# Designing a minibinder for Hsc70-interacting protein

The target is an ecdysozoan Hsc70-interacting protein, a co-chaperone of Hsp70 proteins.

Target sequence: MAAFGSEQLKQLKAFIELCKNKPSILHRDEFKFFKDYIESLGGKIPSSVSGDDAGPKPTTFTPKSENKSEPEPEPEVESEESDVELDNEGVIEPDALDDVAIPDPEKEVSEENEEKSREKASEANQALQSGELENAIKLYTEAISLNPGKAILFAKRGQAYLKLQKPNACIRDCSQALKLNPDSAQAYKFKGRAHRLLGQWEEAAKDLRSAAKIDLDEQTDEWLREVTPNVSTLQHQEQKPYFKNSG

Starting binder, 90 residues: SEEERFRELSEEEYEELRQLAEEFVEEEFGDDEDLSEEEIERLIDQMIRVYMRKVLRELEAWNIVFGLSEEQRRRMRRELVEELIERVRQ

Here is the predicted structure of the unmutated complex.
């Protein structure tokens, strides 16, 4: 028997997407066999609490009561002079910058090197899509060495650094991309996300808004919504009544 | 094409998504005095397109899985628009 046909794969992918978006679909009688299978593997399917038919409900179920032998405490940011609290979920430790050189952007680029750079960038894009982040960075670095004035290469290497959880490296590369092309929506978008990973909420929002002004996409919308609550909290802090006198 | 898919939305659905996009732009850019009216309108148009893509992508997944009739597709589309609006305003 042959492997899956493209049509069967398309149908399976669509079904999985529906299950991710609306897990309650699995409570329908025609999917009971699949629900039972998931549960036999230890999975948990949210019950239909409001409207038996499936509103788009975020899954707030966690799979199990946790029983970790050692908790990992997350660092908590406290402000002793403020009663404002920020949501620091997803803030990570800053990375150390590596010594990746930024070549001279005015370097003369032969037609041969320009073509080689495009080939390396294409390979890097494939590595990035495959999740081979360190290989993607290596290939973007080679493409940059061959054509160092091309802003998109820096934005893409920044994207790879961002996925590798290296926000400072991402900011460095995206800042270079913006120096080369101040209208790079991608560079603003990844730079803003990197600032968010560092807990730099107002910087994140500023960069994400700049990206949106150039080219608003679904990812920019999602990332802006993620930072907006903390930015609103910080701005309300700044507008508190003046009775909190400077001493 | 994407533009042909966008025409699937009814005039009412489009206007509802436009209003949602206007709320987003006001929330995120309402204090930006440097934006021209033209730039604000472009942001609204871009956000409408983001919302339309979300609705139509999920609608197509439903159609692929269940094989919706034209009537079923219209009802599902209406439901997905309402769900998106509720989720965004949450």
């Amino acid at each position: 028997m042959a492997a899956f046909g493209s049509e069967q794969l398309k149908q399976l992918k669509a079904f999985i997407e529906l299950c991710k978006n609306k897990p309650s679909i699995l409570h329908r009688d025609e999917f009971k066999f699949f629900k039972d299978y998931i549960e036999s593997l230890g999975g948990k399917i949210p019950s239909s609490v409001s409207g038996d038919d499936a509103g788009p409900k975020p899954t707030t179920f966690t799979p199990k009561s946790e029983n970790k032998s050692e908790p990992e405490p997350e660092p908590e940011v406290e402000s002793e002079e403020s009663d404002v609290e920020l949501d620091n979920e997803g803030v990570i430790e800053p990375d150390a910058l590596d010594d990746v050189a930024i070549p001279d952007p005015e370097k003369e680029v032969s037609e041969e090197n320009e073509e080689k750079s495009r080939e390396k960038a294409s390979e890097a894009n494939q590595a990035l899509q495959s999740g081979e982040l360190e290989n993607a960075i290596k290939l973007y670095t080679e493409a940059i060495s061959l054509n160092p004035g091309k802003a998109i290469l820096f934005a893409k290497r920044g994207q790879a650094y961002l996925k590798l959880q290296k926000p400072n490296a991402c900011i460095r590369d995206c800042s270079q991309a913006l120096k080369l092309n101040p209208d790079s929506a991608q560079a603003y978008k990844f730079k803003g996300r990197a600032h968010r990973l560092l807990g730099q909420w107002e910087e994140a929002a500023k960069d994400l808004r700049s990206a949106a002004k150039i080219d608003l996409d679904e990812q920019t919308d999602e990332w802006l919504r993620e930072v907006t609550p903390n930015v609103s909290t910080l701005q309300h802090q700044e507008q508190k009544p003046y009775f909190k006198n400077s001493g | 094409s994407e533009e042909e898919r966008f025409r699937e939305l009814s005039e009412e659905e489009y206007e509802e998504l436009r209003q949602l996009a206007e709320e987003f732009v006001e929330e995120e850019f309402g204090d930006d005095e440097d934006l021209s009216e033209e730039e604000i309108e472009r942001l609204i148009d871009q956000m409408i397109r983001v919302y339309m893509r979300k609705v139509l992508r999920e609608l197509e997944a439903w159609n692929i899985v269940f094989g919706l009739s034209e009537e079923q597709r219209r009802r599902m589309r209406r439901e997905l628009v309402e769900e998106l609006i509720e989720r965004v305003r949450q």

The site has two mostly helical patches, one between target Lys10 and Phe31, the other between target Arg209 and Thr228. Both mix charged and hydrophobic side chains.

All structures and binding effects here are computed rather than measured, and may be mistaken. Every substitution is in the binder. Each variant is built on and compared with the reference, the best design so far, and its substitutions carry forward only if it becomes the new reference.

## 1. Positions 24 and 50

Q: Good or bad for predicted binding: isoleucine in place of Phe24, with alanine in place of Val50?

A: Very bad. In the reference, Phe24 packs against target Arg225, and Val50 against target Asp217 and Glu218. The variant has no reliable pose. Both side chains shrink, plausibly leaving gaps, but either could be responsible.

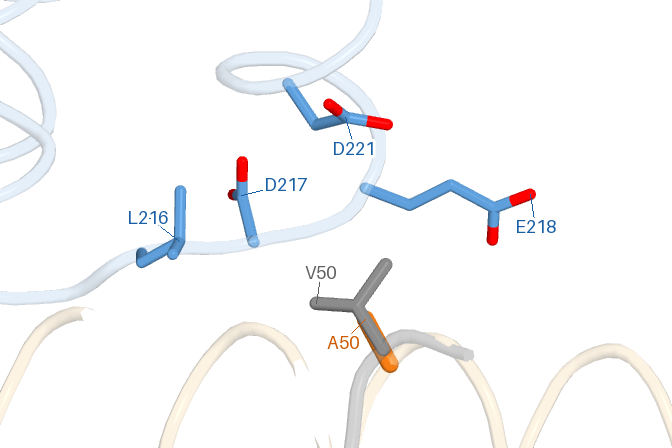
Alanine in place of Val50 on the reference pose, near target Asp217 and Glu218, with the old side chain gray, the new orange and target residues blue. The close-ups each come from a single predicted structure, whose polar contacts are dashed; the description keeps to bonds found in a majority of the models.

## 2. Positions 35 and 87

Q: With alanine in place of Leu35 and lysine in place of Arg87, is the binder predicted to become less sticky?

A: Yes, less sticky. Leu35, in a loop, rests against target Lys213, a contact alanine loses. Position 87 makes no lasting contact either way, so the lost packing is the likelier cause, though it is not tested alone.

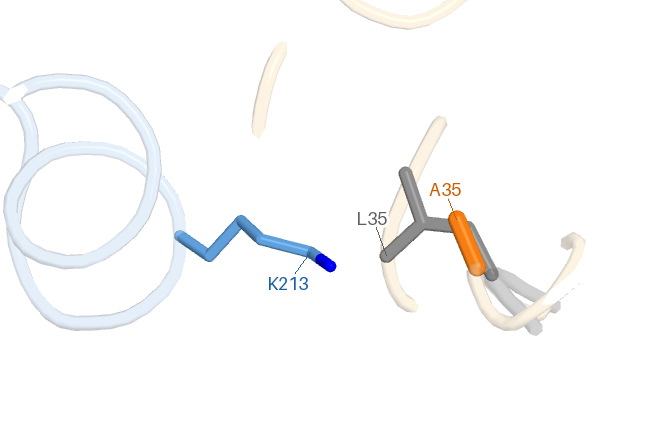
Alanine in place of Leu35, with target Lys213.

## 3. Position 58

Q: If the reference acquires tyrosine in place of Glu58, which way does modelled binding move?

A: Downward. Glu58 forms a salt bridge with target Lys22, whereas tyrosine lies against target Ala14. The pose shifts, and binder Ala61 loses target Ala14 and Leu18. The neutral ring seems a poor exchange for a charge pair.

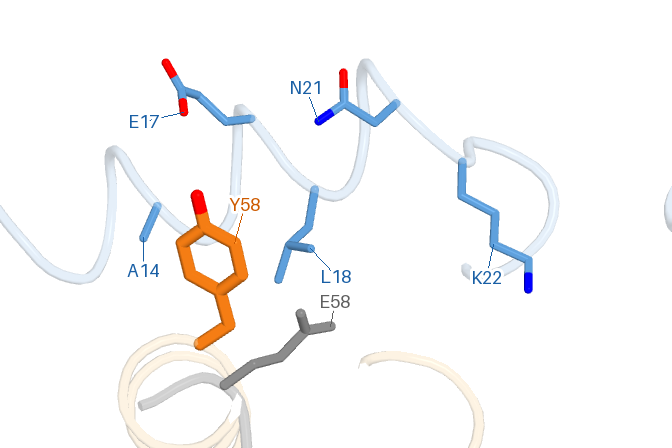
Tyrosine in place of Glu58, with target Ala14, Leu18 and Lys22.

## 4. Position 28

Q: With tyrosine in place of Glu28, is the binder expected to attach better?

A: Yes, it attaches better, and this variant becomes the reference. Glutamate makes a salt bridge with target Arg209, a hydrogen bond to target Thr228 and a contact with target Leu224. Tyrosine packs against target Leu224, Arg225 and Thr228, and binder Phe29 now reaches that leucine too. Covering this surface apparently outweighs the salt bridge.

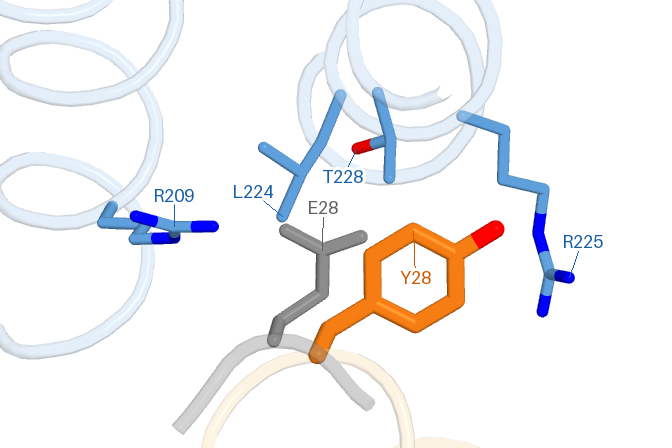
Tyrosine in place of Glu28, with target Arg209, Leu224, Arg225 and Thr228.

## 5. Positions 43 and 66

Q: True or false: alanine in place of Leu43, with tryptophan in place of Phe66, weakens predicted binding.

A: True, and greatly. Leu43 touches target Ala212 and Phe66 touches target Phe31, but the variant has no convincing placement. Alanine may leave a cavity, or tryptophan may crowd its neighbors; the pair cannot tell us which.

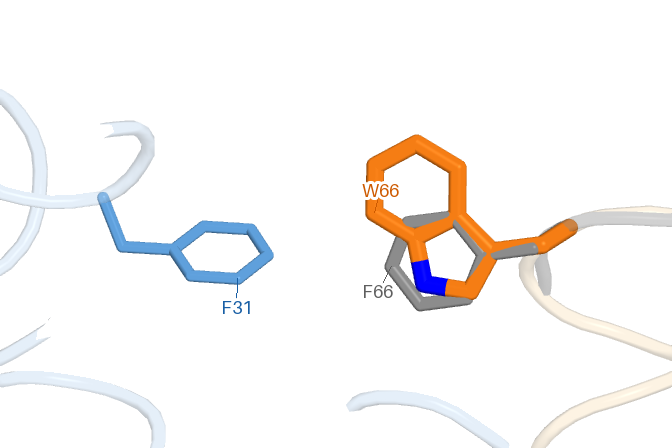
Tryptophan in place of Phe66 on the reference pose, with target Phe31.

## 6. Positions 28 and 62

Q: Good or bad in the model: tryptophan in place of Tyr28, with valine in place of Trp62?

A: Very bad. The pose shifts, and Trp28 keeps target Leu224 and Thr228 but trades Arg225 for Ala205 and Arg209. Valine loses the hold Trp62 has on target Leu18 and Ile25. Uncovering those hydrophobic residues probably costs something, although both substitutions may contribute.

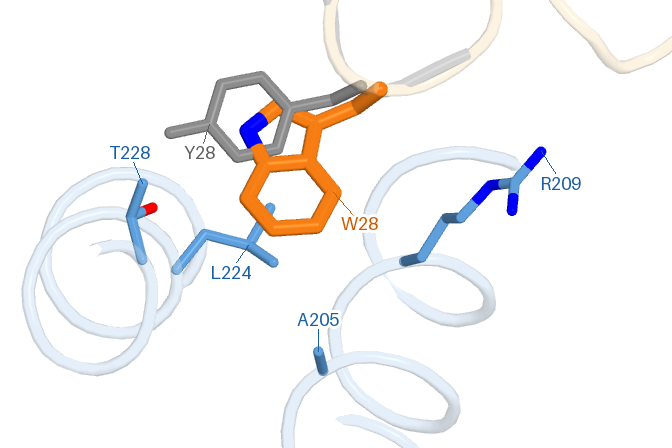
Tryptophan in place of Tyr28 in the new pose, with target Ala205, Arg209, Leu224 and Thr228.

## 7. Positions 29 and 66

Q: Do glutamine in place of Phe29 and isoleucine in place of Phe66 make the modelled binder less sticky?

A: Yes, far less, with no dependable pose. Phe29 lies against target Arg209, Lys213 and Leu224, and Phe66 against target Phe31. Polar glutamine may suit the first surface poorly, but two rings disappear together, so the cause stays open.

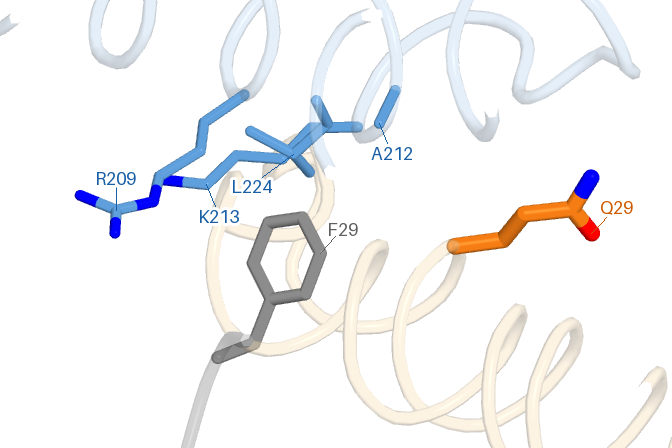
Glutamine in place of Phe29 on the reference pose, with target Arg209, Lys213 and Leu224.

## 8. Position 47

Q: Suppose the reference acquires lysine in place of Met47: where does predicted binding go?

A: Sharply downward. Like methionine, lysine packs against target Leu216 and Asp221, and it adds a salt bridge to the aspartate. However, its charge sits near target Arg225, which loses its packing with binder Phe24 and Tyr28. Repulsion likely outweighs the new pairing.

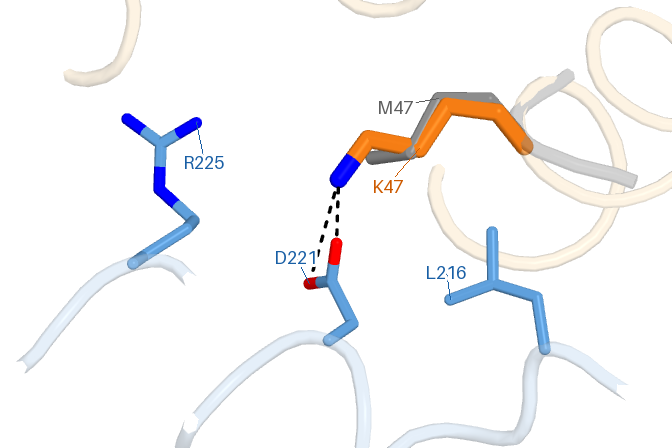
Lysine in place of Met47, with target Leu216, Asp221 and Arg225.

## 9. Positions 28 and 29

Q: Should we expect better attachment with phenylalanine in place of Tyr28 and histidine in place of Phe29?

A: No, far poorer attachment, and the pose is uncertain. The original rings share target Leu224 and cover its surroundings. One loses a hydroxyl and the other becomes smaller and more polar; either might disrupt this cluster.

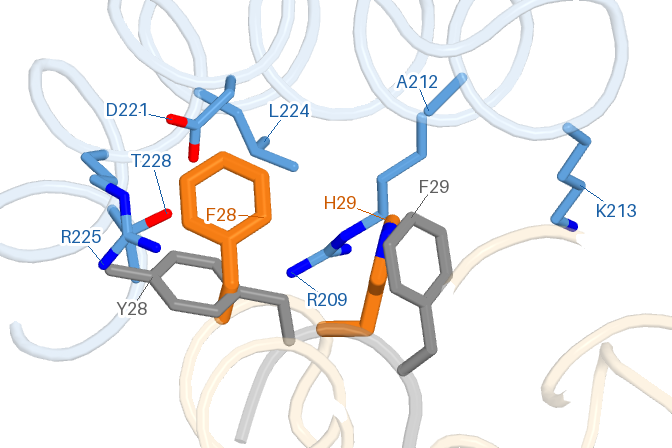
Phenylalanine in place of Tyr28 and histidine in place of Phe29 on the reference pose, with target Arg209, Lys213, Leu224 and Arg225.

## 10. Positions 46 and 80

Q: True or false: glutamate in place of Gln46, with alanine in place of Leu80, gives a weaker predicted binder.

A: True, much weaker, with no trustworthy pose. Gln46 packs on target Leu216 and hydrogen-bonds to its backbone, while Leu80 only grazes target Lys22. Glutamate would bring negative charge toward an acidic loop, though losing Leu80 could also unsettle the binder's fold.

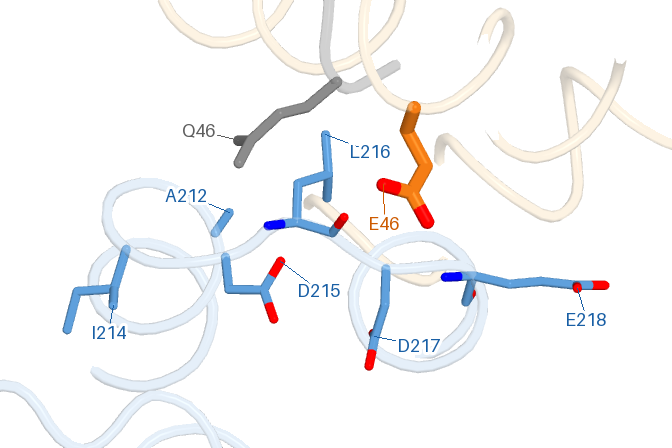
Glutamate in place of Gln46 on the reference pose, with target Asp215, Leu216 and Asp217.

## 11. Positions 46 and 72

Q: Good or bad for computed binding: methionine in place of Gln46, with glutamate in place of Gln72?

A: Good, and both carry into the new reference. Methionine gives up the backbone hydrogen bond but packs against target Asp215 as well as Leu216. Binder Phe24 also reaches that leucine, and binder Arg57 pairs with target Glu17. Position 72 has no stable contact before or after, so hydrophobic packing at 46 is the likelier, though unproven, explanation.

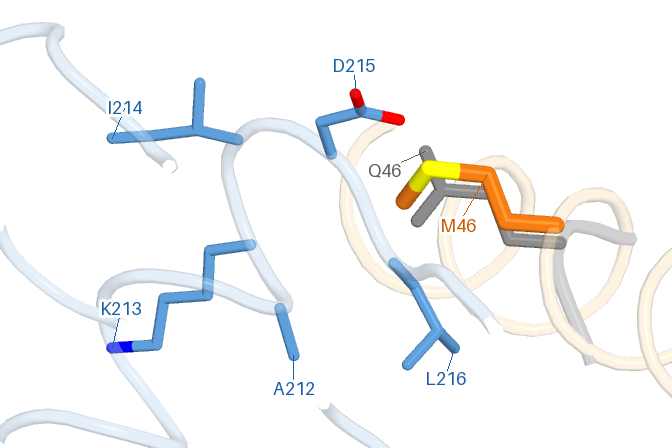
Methionine in place of Gln46, with target Asp215 and Leu216.

## 12. Positions 66 and 88

Q: With methionine in place of Phe66 and isoleucine in place of Val88, is the binder predicted to lose stickiness?

A: No, it is about equally sticky. Methionine loses the contacts Phe66 has in this reference with target Ile25, Arg28 and Phe31, while isoleucine packs on target Arg225, which valine only brushes. Either the effects cancel or both are small.

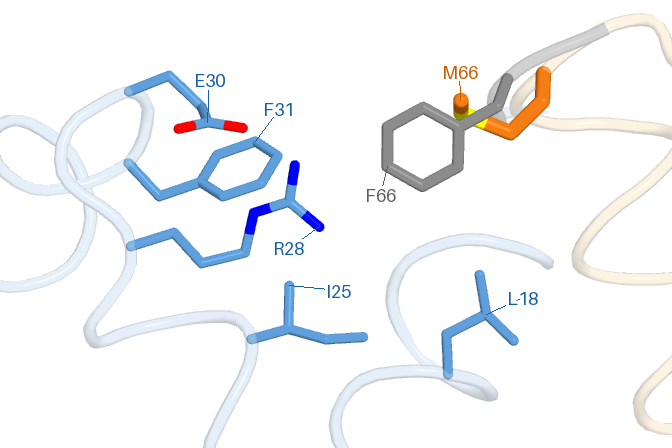
Methionine in place of Phe66, with target Ile25, Arg28 and Phe31.

## 13. Position 47

Q: If the reference takes leucine in place of Met47, which way does computed binding move?

A: Probably nowhere. Leucine keeps the packing on target Leu216 and Asp221, while nearby contacts rearrange. Set beside the lysine result, this suggests that an uncharged, hydrophobic side chain matters more than its exact shape.

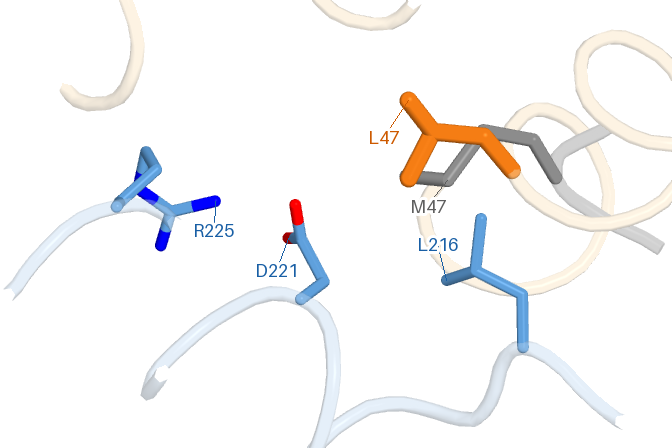
Leucine in place of Met47, with target Leu216 and Asp221.

## 14. Positions 47 and 88

Q: Does the model show better attachment when leucine in place of Met47 joins isoleucine in place of Val88?

A: No, about as before. Leucine again covers target Leu216 and Asp221, and isoleucine meets target Arg225. Binder Tyr28 gains hydrogen bonds to target Asp221, but binder Tyr51 loses its bond to target Arg225, so gains and losses may balance.

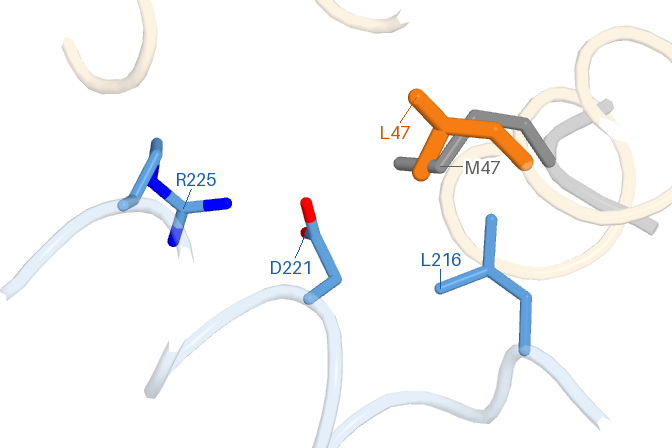
Leucine in place of Met47, with target Leu216, Asp221 and Arg225.

## 15. Position 88

Q: True or false: isoleucine in place of Val88, alone, weakens predicted binding.

A: False; it barely shifts. The longer side chain turns a glancing contact with target Arg225 into packing, without evident benefit. This suggests that methionine at 66 is also roughly neutral in variant 12.

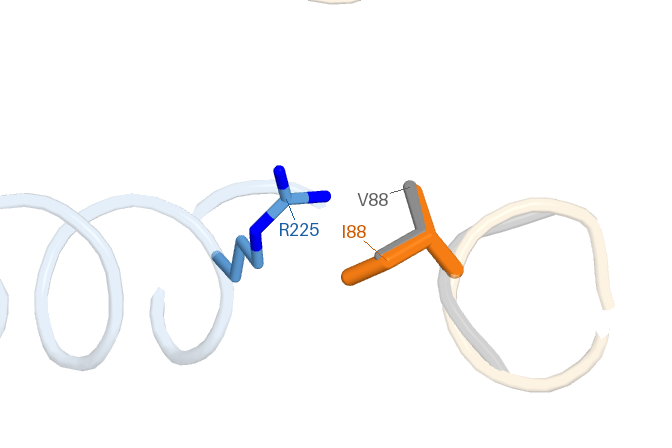
Isoleucine in place of Val88, with target Arg225.

## 16. Positions 54 and 86

Q: Good or bad for expected binding: alanine in place of Lys54, with arginine in place of Glu86?

A: Very bad. Lys54 packs on target Glu218 and forms a salt bridge with target Asp221, and alanine does neither. Position 86 holds no contact in either form. Losing the lysine beside these acids is the natural suspect, but the charge reversal at 86 may contribute.

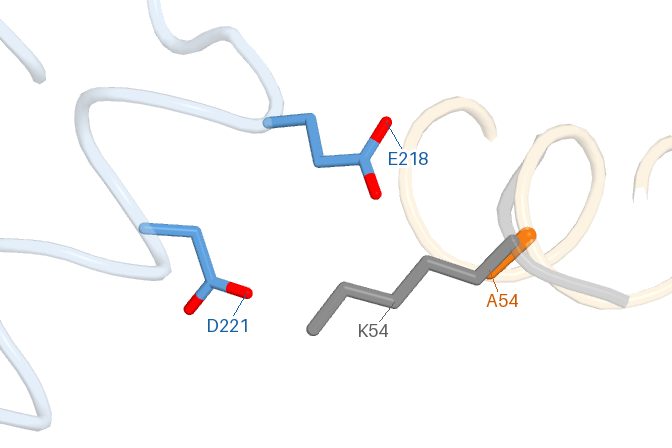
Alanine in place of Lys54, with target Glu218 and Asp221.

## 17. Positions 46 and 60

Q: Do arginine in place of Met46 and arginine in place of Glu60 leave the modelled binder less sticky?

A: Yes, much less. Arg46 keeps contact with target Leu216, pairs with target Asp215 and hydrogen-bonds to the backbone of target Ile214. Meanwhile, binder Arg42 loses its bonds to the backbone of target Lys213 and Ile214, perhaps through competition between the arginines. Position 60 makes no persistent contact either way, yet cannot be ruled out.

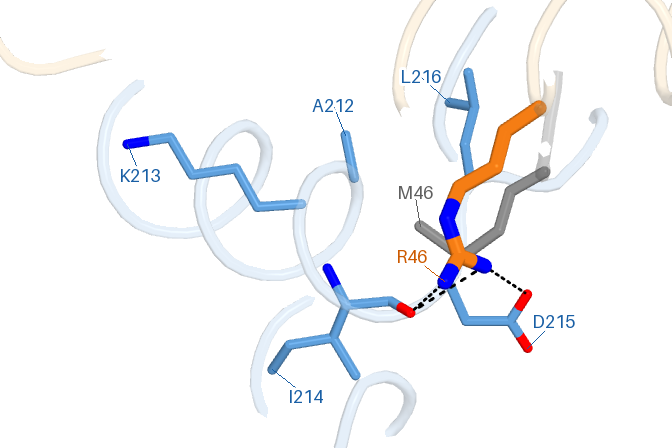
Arginine in place of Met46, with target Ile214, Asp215 and Leu216.

## What the predictions favor

The best design is variant 11, with tyrosine in place of Glu28, methionine in place of Gln46 and glutamate in place of Gln72. It is predicted to bind far better than the start, with a confidently modelled interface.

Final sequence: SEEERFRELSEEEYEELRQLAEEFVEEYFGDDEDLSEEEIERLIDMMIRVYMRKVLRELEAWNIVFGLSEEERRRMRRELVEELIERVRQ

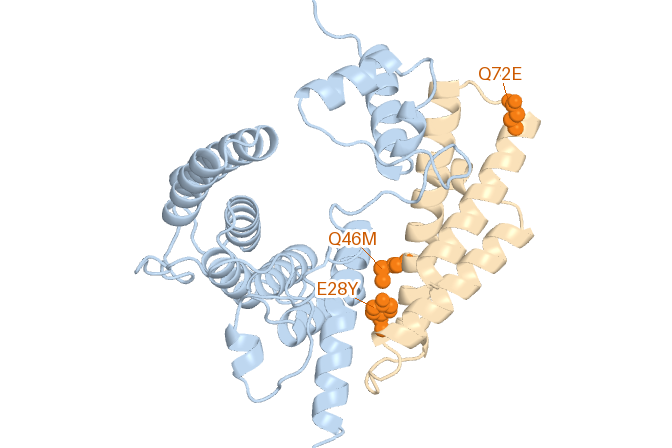
The final complex, with the target pale blue, the binder pale orange and side chains that differ from the start as orange spheres.

Around target Leu216, Leu224 and Arg225, the predictions favor uncharged packing: tyrosine at binder position 28, methionine at 46, and methionine or leucine at 47. They also support keeping binder Phe24, Phe29, Leu35 and Val50 on that patch and Trp62 over target Leu18 and Ile25, though these are changed only in pairs. Binder positions 66 and 88 appear to tolerate methionine and isoleucine, respectively.

The favored charges are binder Glu58 facing target Lys22 and, less certainly, binder Lys54 beside target Glu218 and Asp221. The predictions argue against lysine at 47, tyrosine at 58 and, on paired evidence, either charge at 46. Near target Leu216, a new salt bridge appears to be no substitute for hydrophobic packing that leaves neighboring contacts intact.